Fitting an antibody to an SbsA Ig-like domain

The target, an SbsA Ig-like domain-containing protein from Eubacteriales, poses a problem of mixed chemistry. Its site sets acidic and polar groups beside leucine, valine and methionine, so a binder must cover greasy surface without stranding hydrogen-bonding partners. All structures and binding effects here are computed rather than measured.

Target sequence: MKLCNDTITVFNAKLDQTLDATVYVPTVIHGVSWYGGEKSTVDANGLKAASQYTIRIPLKADAGGKSYVDPVYWRNSADVAGLYTLNEGDLMVKGAYTDMLTLPAQIKALHGVTILAVTDNRRAPNAPHWKVVGT

Starting antibody Fv: VH: EVQLVESGGGLVQPGGSLRLSCAASGFTDPINLMHWVRQAPGKGLEWVASILVDLGKTSYADSVKGRFTISADTSKNTAYLQMNSLRAEDTAVYYCARVRVILTTRGFAYAIEYWGQGTLVTVSS VL: DIQMTQSPSSLSASVGDRVTITCRASQSIGNKLAWYQQKPGSAPSLLIYSATILQSGVPSRFSGSRSGTDFTLTISSLQPEDFATYYCQQSSSKMRFTFGQGTKVEIK

Folding the sequences together gives this model.
Amino acid sequence: MKLCNDTITVFNAKLDQTLDATVYVPTVIHGVSWYGGEKSTVDANGLKAASQYTIRIPLKADAGGKSYVDPVYWRNSADVAGLYTLNEGDLMVKGAYTDMLTLPAQIKALHGVTILAVTDNRRAPNAPHWKVVGT
Amino acid sequence: EVQLVESGGGLVQPGGSLRLSCAASGFTDPINLMHWVRQAPGKGLEWVASILVDLGKTSYADSVKGRFTISADTSKNTAYLQMNSLRAEDTAVYYCARVRVILTTRGFAYAIEYWGQGTLVTVSS
Amino acid sequence: DIQMTQSPSSLSASVGDRVTITCRASQSIGNKLAWYQQKPGSAPSLLIYSATILQSGVPSRFSGSRSGTDFTLTISSLQPEDFATYYCQQSSSKMRFTFGQGTKVEIK
Repeated sequence: MKLCNDTITVFNAKLDQTLDATVYVPTVIHGVSWYGGEKSTVDANGLKAASQYTIRIPLKADAGGKSYVDPVYWRNSADVAGLYTLNEGDLMVKGAYTDMLTLPAQIKALHGVTILAVTDNRRAPNAPHWKVVGT
Repeated sequence: EVQLVESGGGLVQPGGSLRLSCAASGFTDPINLMHWVRQAPGKGLEWVASILVDLGKTSYADSVKGRFTISADTSKNTAYLQMNSLRAEDTAVYYCARVRVILTTRGFAYAIEYWGQGTLVTVSS
Repeated sequence: DIQMTQSPSSLSASVGDRVTITCRASQSIGNKLAWYQQKPGSAPSLLIYSATILQSGVPSRFSGSRSGTDFTLTISSLQPEDFATYYCQQSSSKMRFTFGQGTKVEIK
């Protein structure tokens, strides 16, 4: 696994009772690998250019004392303080940000991504981690 | 220096209309969650209306629902309260309030960090 | 609607006294409560948020606590500048933000 010197912020979607609306709850995670940029991909129609990022989050990454829970547990929890998750449709940026987001489009100013896929690589023999792909 | 400046108060007859403005300046972030809070002479604070500007989401106290409309103009960083069908019991100092969303170890807190100085609305014959 | 009942409605105290103001919510609001101070002729100012957390710049003689739906603001040693009216405010759900009736603290 690549050297994990990056800091990211994941923004988890949650229905907020105070606002009666979905908001995006930030968690700063240190010790991750953020890789990618403008890349060409190959599909049934040939080569295409797209921005795609791969984020690898080691099992031991520092999430500021927060614990990972699966997306179903996250969705069903009334109190998500001290928790975070990794789910399709969540937002992610490179860097440390502590402000809640109310609109997904707000990540554009932060050059962030929407999570497309999360792969559980916790059984990787040498480097257990989560693999996150976003655009 | 940050400030909220209310304007538009005054004397109006019952059944009349008035529009309050709340101009925000000096803040690094645009307005988003804002309240109007009123205080009748010699009385306590009463929440009137809220807007979450990003989502266009509004909320009103039962005493004003259907008569008052909260809105915002993001290009002017200004919130508004349109008050229609005014009654004597609407007489009050009207404050605008900027809510700070604070991430704590126990989740988000929603507290009014900045208040304007208020504008007096008097509804009298 | 969630009702916030403050008590007492007023009190008189001497400089140095310990003052306790309570606010009761009509249903559970968790820690979604703030305390405000309002001096005569001025807009309110924030003292406490999230029931127990002191706003930056507020003197340490102010503290907040919670027991179930009962919330307490304490001034450990009342000062002359603490003559004011105090309000609790809930922010628990549905974009409704209700205040208690207020407690007027008068300095003897």

Numbering runs sequentially along each chain, not by an antibody scheme. Antibody residues are marked heavy-chain or light-chain. The baseline is the best design so far, and each step begins from it.

How does heavy-chain Asp54 to Pro, with light-chain Ser91 to Gly and Ser93 to Gln, rank against the baseline?

Result: Level in predicted binding, so the baseline stays. In CDR-H2, proline trades hydrogen bonds to target Thr102 and Gln106 for nonpolar contact with Leu103 and Gln106. In CDR-L3, light-chain Gly91 keeps the backbone bond to target Thr18, while light-chain Gln93 leaves target Gln17. The pose shifts, and gains and losses may cancel.

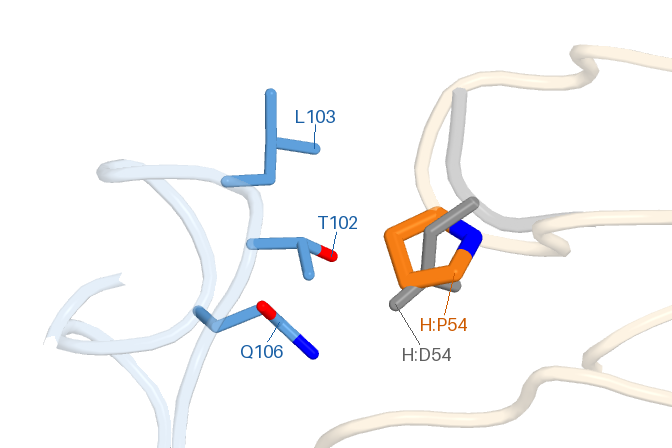
Heavy-chain Asp54 to Pro beside target Thr102, Leu103 and Gln106, with the old side chain gray, the new one orange and target residues blue. Dashes in these pictures mark polar contacts in a single prediction; the discussion ignores those that don't recur across predictions.

Before heavy-chain Asp54 to Pro, Thr105 to Ile, Arg106 to Asn and Phe108 to Tyr go on an order sheet, do they hurt binding?

Result: No, they are predicted to help, and all join the baseline. Heavy-chain Tyr108 covers target Val25 and Met100 as phenylalanine did, and the other edited residues make little contact. Heavy-chain Pro30 settles against target Asp99 and Leu101, while heavy-chain Asp29 no longer crowds target Asp99. Relief of that repulsion may contribute, but no edit can be credited individually.

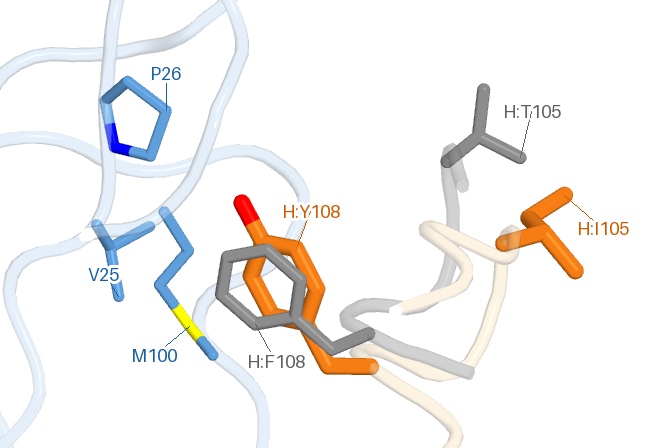
Heavy-chain Phe108 to Tyr and Thr105 to Ile, with target Val25, Pro26 and Met100.

Does heavy-chain Leu52 to His, with light-chain Lys32 to Thr and Ser92 to Thr, gain or lose affinity?

Result: It loses much of its predicted affinity and is dropped. Heavy-chain Leu52 lies against target Leu19 and Thr102, while both light-chain residues only graze the target. A polar ring may suit the leucine's spot poorly, but the variant has no reliable placement to confirm this.

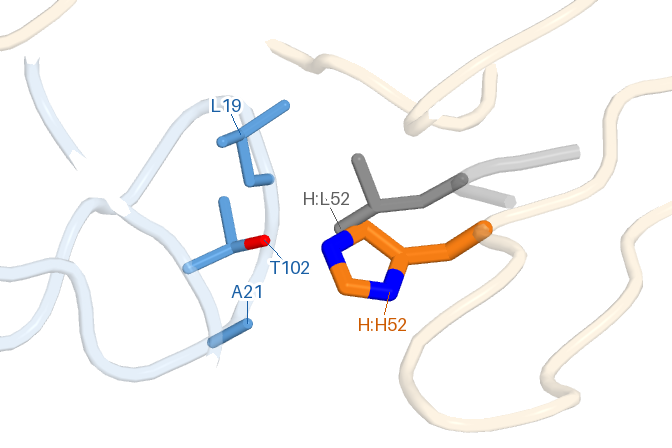
Heavy-chain Leu52 to His, overlaid on the baseline pose near target Leu19, Ala21 and Thr102.

What is the expected outcome of heavy-chain Pro30 to Ile, with light-chain Ser91 to His and Ser92 to Gln?

Result: Likely comparable binding, so nothing is kept. Isoleucine retains proline's contact with target Asp99 and Leu101 but loses its backbone bond to Gln106. Light-chain His91 and Gln92 both bond to target Thr18 through the backbone, with no net benefit for the set.

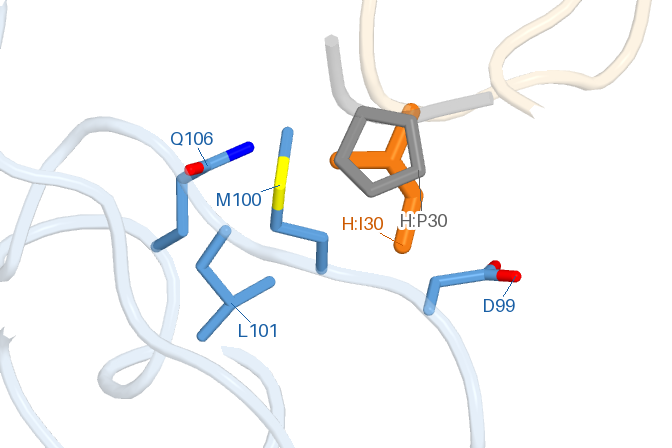
Heavy-chain Pro30 to Ile, with target Asp99, Met100, Leu101 and Gln106.

Is binding lower or higher after heavy-chain Gly107 to Leu?

Result: Higher, as modelled, and the edit joins the baseline. Glycine makes no lasting contact, whereas leucine reaches from CDR-H3 to target Lys14 and Asp16. Even charged residues have carbon stretches that a leucine can cover, which plausibly explains the gain. Heavy-chain Tyr108 also extends to target Val23, and heavy-chain Lys57 bonds to the backbone of target Leu19.

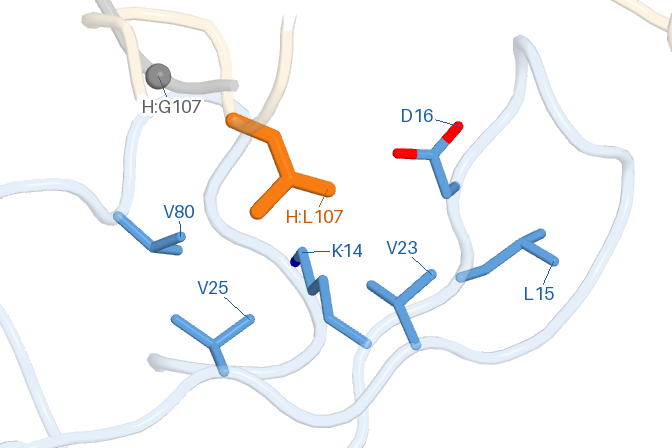
Heavy-chain Gly107 to Leu, with target Lys14, Leu15, Asp16, Val23, Val25 and Val80.

Where does light-chain Ser91 to Gly, on its own, rank against the baseline?

Result: Below it in predicted binding, so it is set aside. The backbone bond to target Thr18 survives, leaving no local explanation. Farther away, the new contacts with target Val23 and the Leu19 backbone disappear, though others form.

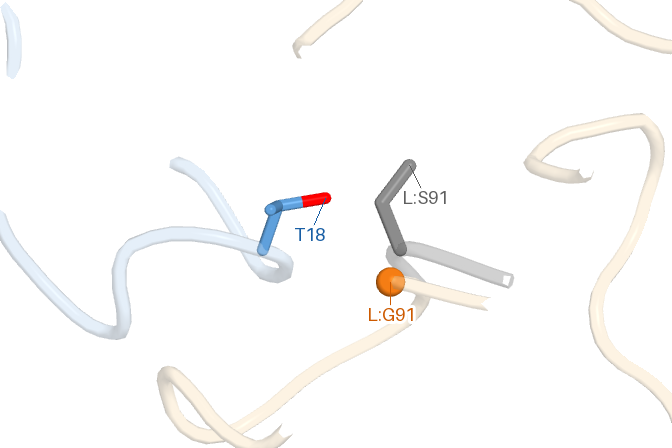
Light-chain Ser91 to Gly beside target Thr18.

Would ordering light-chain Lys32 to Tyr, Ser91 to Gly and Phe97 to Tyr mean weaker binding?

Result: Yes, predicted binding suffers, and the baseline stands. Light-chain Tyr32 leans on target Thr18, which lysine only brushed, but light-chain positions 91 and 97 lose their hold on that threonine. Heavy-chain Tyr108 also leaves target Val23 and Met100, so the new contact seems poor compensation.

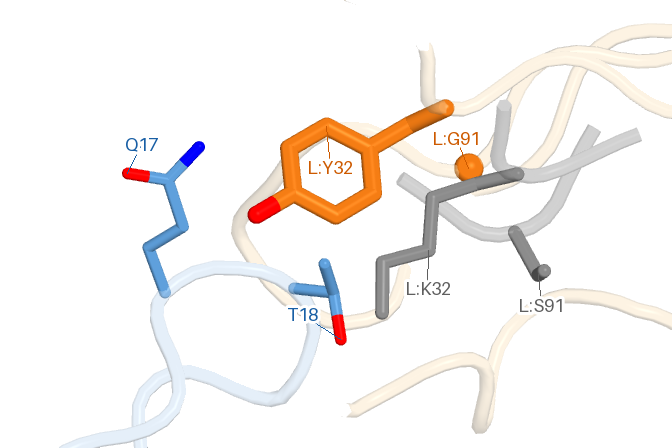
Light-chain Lys32 to Tyr and Ser91 to Gly, with target Gln17 and Thr18.

Is affinity gained or lost with heavy-chain Leu55 to Phe, Ile105 to Val, Tyr108 to Phe and Tyr110 to Gly?

Result: Lost by a wide predicted margin, and the set is discarded. Heavy-chain Tyr110 hydrogen-bonds to target Asp16 and spreads over Thr18 and Leu19, which glycine cannot do. Heavy-chain Phe108 moves toward the vacated surface, abandoning target Val23 and Val25, and heavy-chain Phe55 exchanges target Leu103 for Ala21 and Thr102. The missing tyrosine is a likely cause, though it is not tested alone.

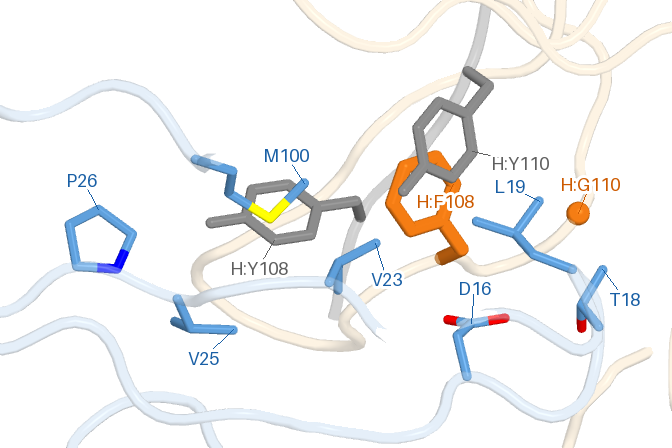
Heavy-chain Tyr108 to Phe and Tyr110 to Gly, with target Asp16, Thr18, Leu19, Val23, Val25 and Met100.

What should be expected from heavy-chain Leu103 to Ser and Ala111 to Pro, with light-chain Phe97 to Tyr?

Result: Binding is likely comparable, and the baseline is unchanged. Neither heavy-chain position holds the target before or after. Light-chain Tyr97 eases away from target Thr18, while heavy-chain Tyr110 picks up target Met100, perhaps offsetting the loss.

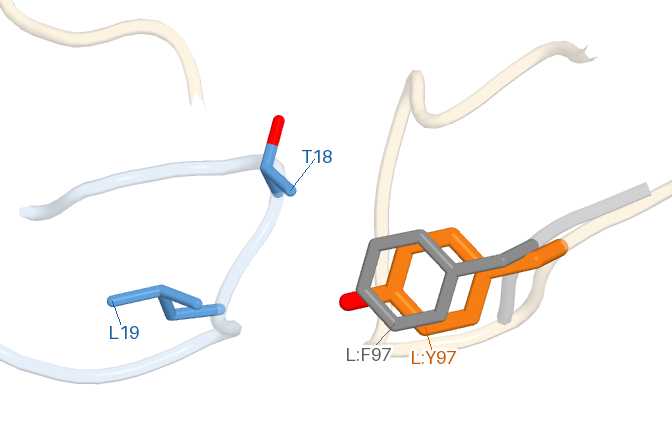
Light-chain Phe97 to Tyr, with target Thr18 and Leu19.

Does binding fall or rise after light-chain Ser91 to Gly, Ser93 to Gln and Phe97 to Tyr?

Result: It is predicted to fall steeply, so none is kept. Light-chain Gln93 meets target Gln17 as serine did, but light-chain Gly91 and Tyr97 scarcely reach target Thr18. Heavy-chain Tyr108 again loses target Val23 and Met100, suggesting that disturbances in CDR-L3 spread across the interface.

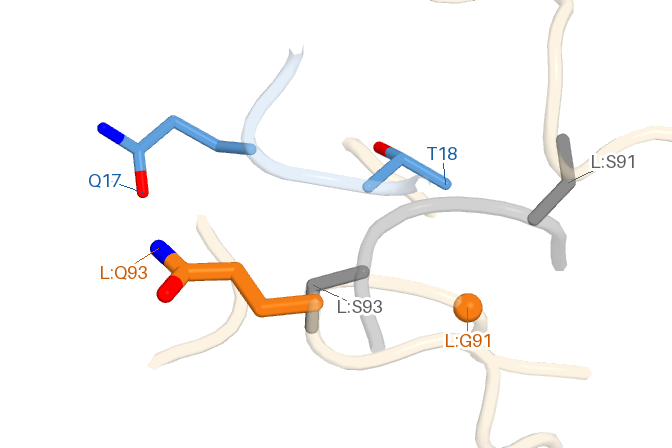
Light-chain Ser93 to Gln and Ser91 to Gly, with target Gln17 and Thr18.

How does heavy-chain Asn32 to Glu, with light-chain Lys94 to Tyr and Phe97 to Gln, rank?

Result: Far below the baseline in predicted binding, and it is dropped. The edits put a negative charge near target Met100 and Thr102, alter a residue whose backbone pairs with target Gln17, and remove the ring against target Thr18. With no trustworthy pose, the cause remains open.

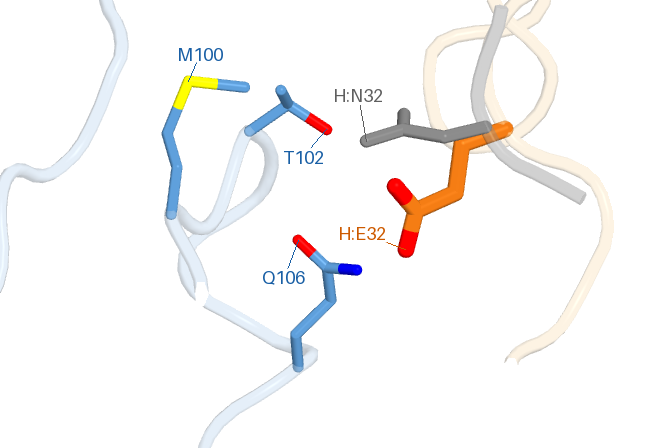
Heavy-chain Asn32 to Glu, overlaid on the baseline pose near target Met100, Thr102 and Gln106.

Before heavy-chain Ala111 to Pro is ordered alone, does it hurt binding?

Result: No, it is essentially neutral in the prediction, and the baseline stays. Neither side chain engages the target. Neighbouring heavy-chain Tyr110 gains target Met100, while light-chain Ser92 loses a backbone bond to target Thr18, apparently an even trade.

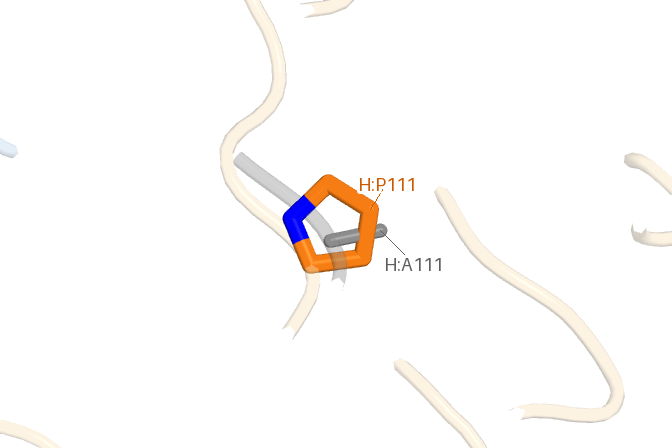
Heavy-chain Ala111 to Pro, with no target residue close enough to be drawn.

Does light-chain Phe97 to Tyr alone gain or lose affinity?

Result: It loses predicted affinity and is not kept. Phenylalanine rests against target Thr18, whereas tyrosine only skims it, and light-chain Ser92 loses its backbone bond there. The added hydroxyl may fit poorly, although the earlier neutral combination suggests that other edits can mask the cost.

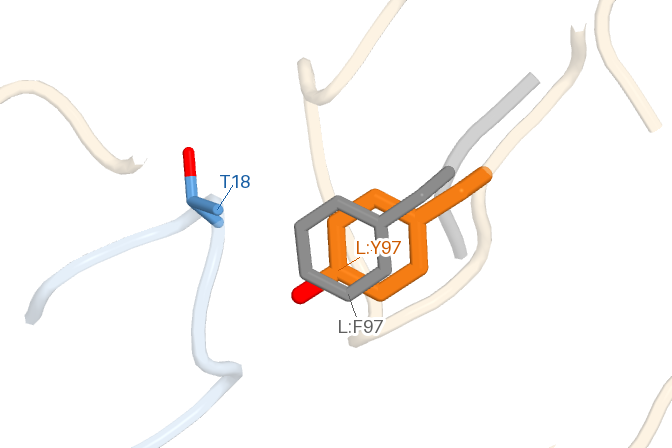
Light-chain Phe97 to Tyr beside target Thr18.

What outcome is expected for heavy-chain Leu55 to Ala and Tyr108 to Gln, with light-chain Phe97 to Leu?

Result: Binding is likely much impaired, and the baseline holds. The edits shrink the side chains facing target Leu103 and Thr18 and replace the ring over Val23, Val25 and Met100 with a polar amide. Lost hydrophobic cover is a reasonable guess, but no dependable pose emerges.

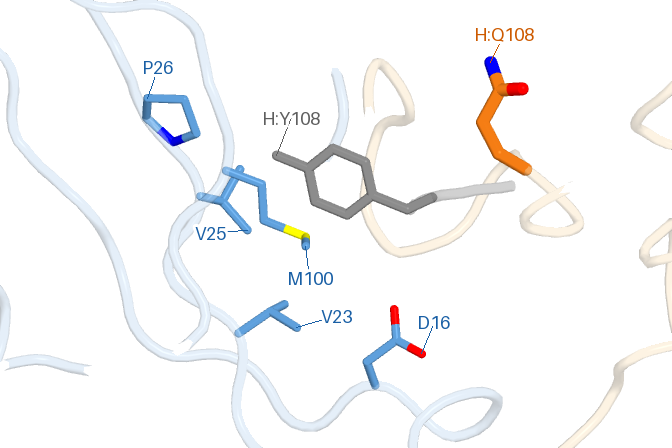
Heavy-chain Tyr108 to Gln, overlaid on the baseline pose near target Asp16, Val23, Val25 and Met100.

Is binding lower or higher after heavy-chain Ala111 to Pro, with light-chain Ser91 to Gly and Ser93 to Gln?

Result: Higher, by prediction, and all three join the baseline. Heavy-chain Pro111 stays clear of the target, light-chain Gly91 keeps its bond to target Thr18, and light-chain Gln93 sits more loosely against target Gln17. These contacts do not explain the gain. Since the proline alone is neutral and the glycine alone is unfavorable, the combination may act through loop shape.

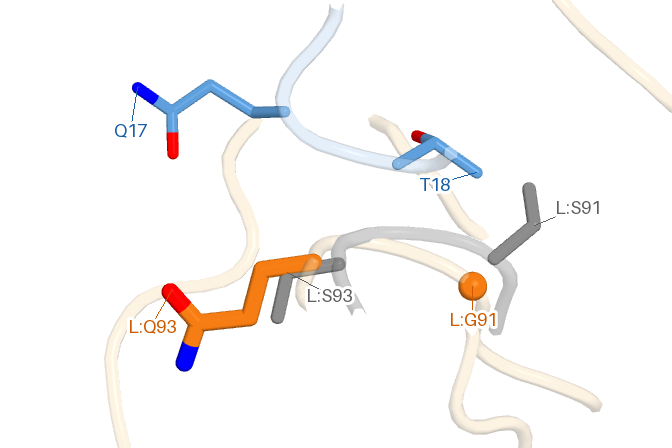
Light-chain Ser93 to Gln and Ser91 to Gly, with target Gln17 and Thr18.

Where does heavy-chain Leu52 to His and Tyr108 to Phe, with light-chain Ser92 to Thr, rank?

Result: Far below the baseline in predicted binding, so it is discarded. Each edited residue keeps its partners, though heavy-chain Pro54 loses target Leu103 and Gln106, and heavy-chain Val101 loses target Met100. Burying histidine against target Leu19 may be costly, but both steps containing it also carry light-chain Thr92, so blame cannot be assigned.

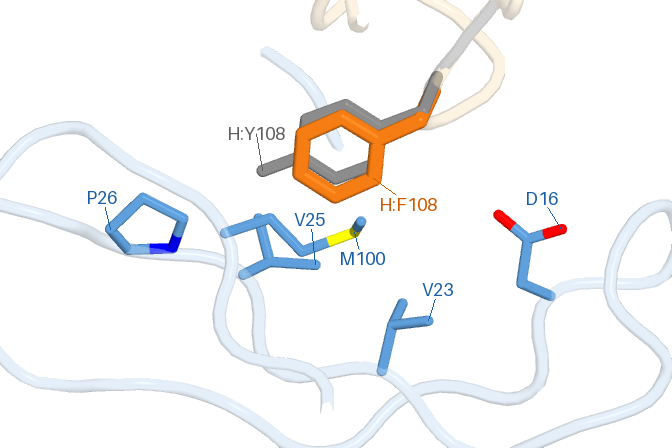
Heavy-chain Tyr108 to Phe, with target Asp16, Val23, Val25, Pro26 and Met100.

The best design overall is this last baseline, predicted to bind far better than the start and with a confidently modelled interface. It carries heavy-chain Asp54 to Pro, Thr105 to Ile, Arg106 to Asn, Gly107 to Leu, Phe108 to Tyr and Ala111 to Pro, plus light-chain Ser91 to Gly and Ser93 to Gln.

Final design: VH: EVQLVESGGGLVQPGGSLRLSCAASGFTDPINLMHWVRQAPGKGLEWVASILVPLGKTSYADSVKGRFTISADTSKNTAYLQMNSLRAEDTAVYYCARVRVILTINLYAYPIEYWGQGTLVTVSS VL: DIQMTQSPSSLSASVGDRVTITCRASQSIGNKLAWYQQKPGSAPSLLIYSATILQSGVPSRFSGSRSGTDFTLTISSLQPEDFATYYCQQGSQKMRFTFGQGTKVEIK

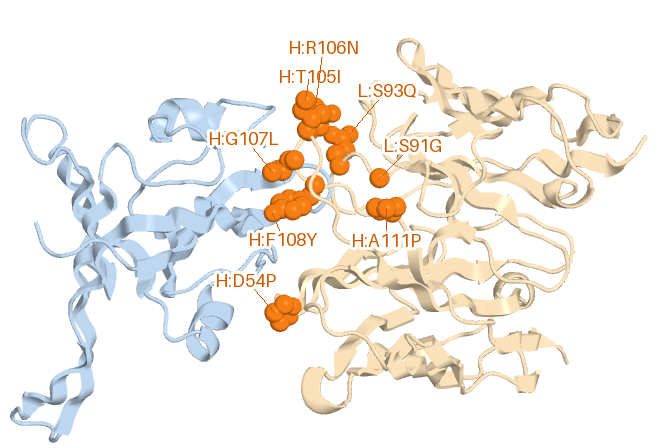
The whole final complex, with the target pale blue, the binder pale orange and side chains that differ from the start as orange spheres.

The predictions favor a close wrap around the target's Asp16 to Asp20 stretch. Heavy-chain Tyr110 supplies a ring and a hydrogen bond to target Asp16, heavy-chain Lys57 a positive charge for target Asp20, and heavy-chain Leu33 and Leu52 nonpolar cover for target Leu19. The light-chain CDR-L3 backbone bonds to target Gln17 and Thr18, with light-chain Phe97 alongside. Nearby, the predictions favor leucine at heavy-chain 107 against target Lys14, and an aromatic ring at heavy-chain 108 over target Val23, Val25 and Met100.

They disfavor tyrosine at light-chain 97 and glycine at light-chain 91 as lone edits. Less certainly, because the edits come in groups, they argue against stripping the rings from heavy-chain 108 or 110, and against pairing heavy-chain His52 with light-chain Thr92.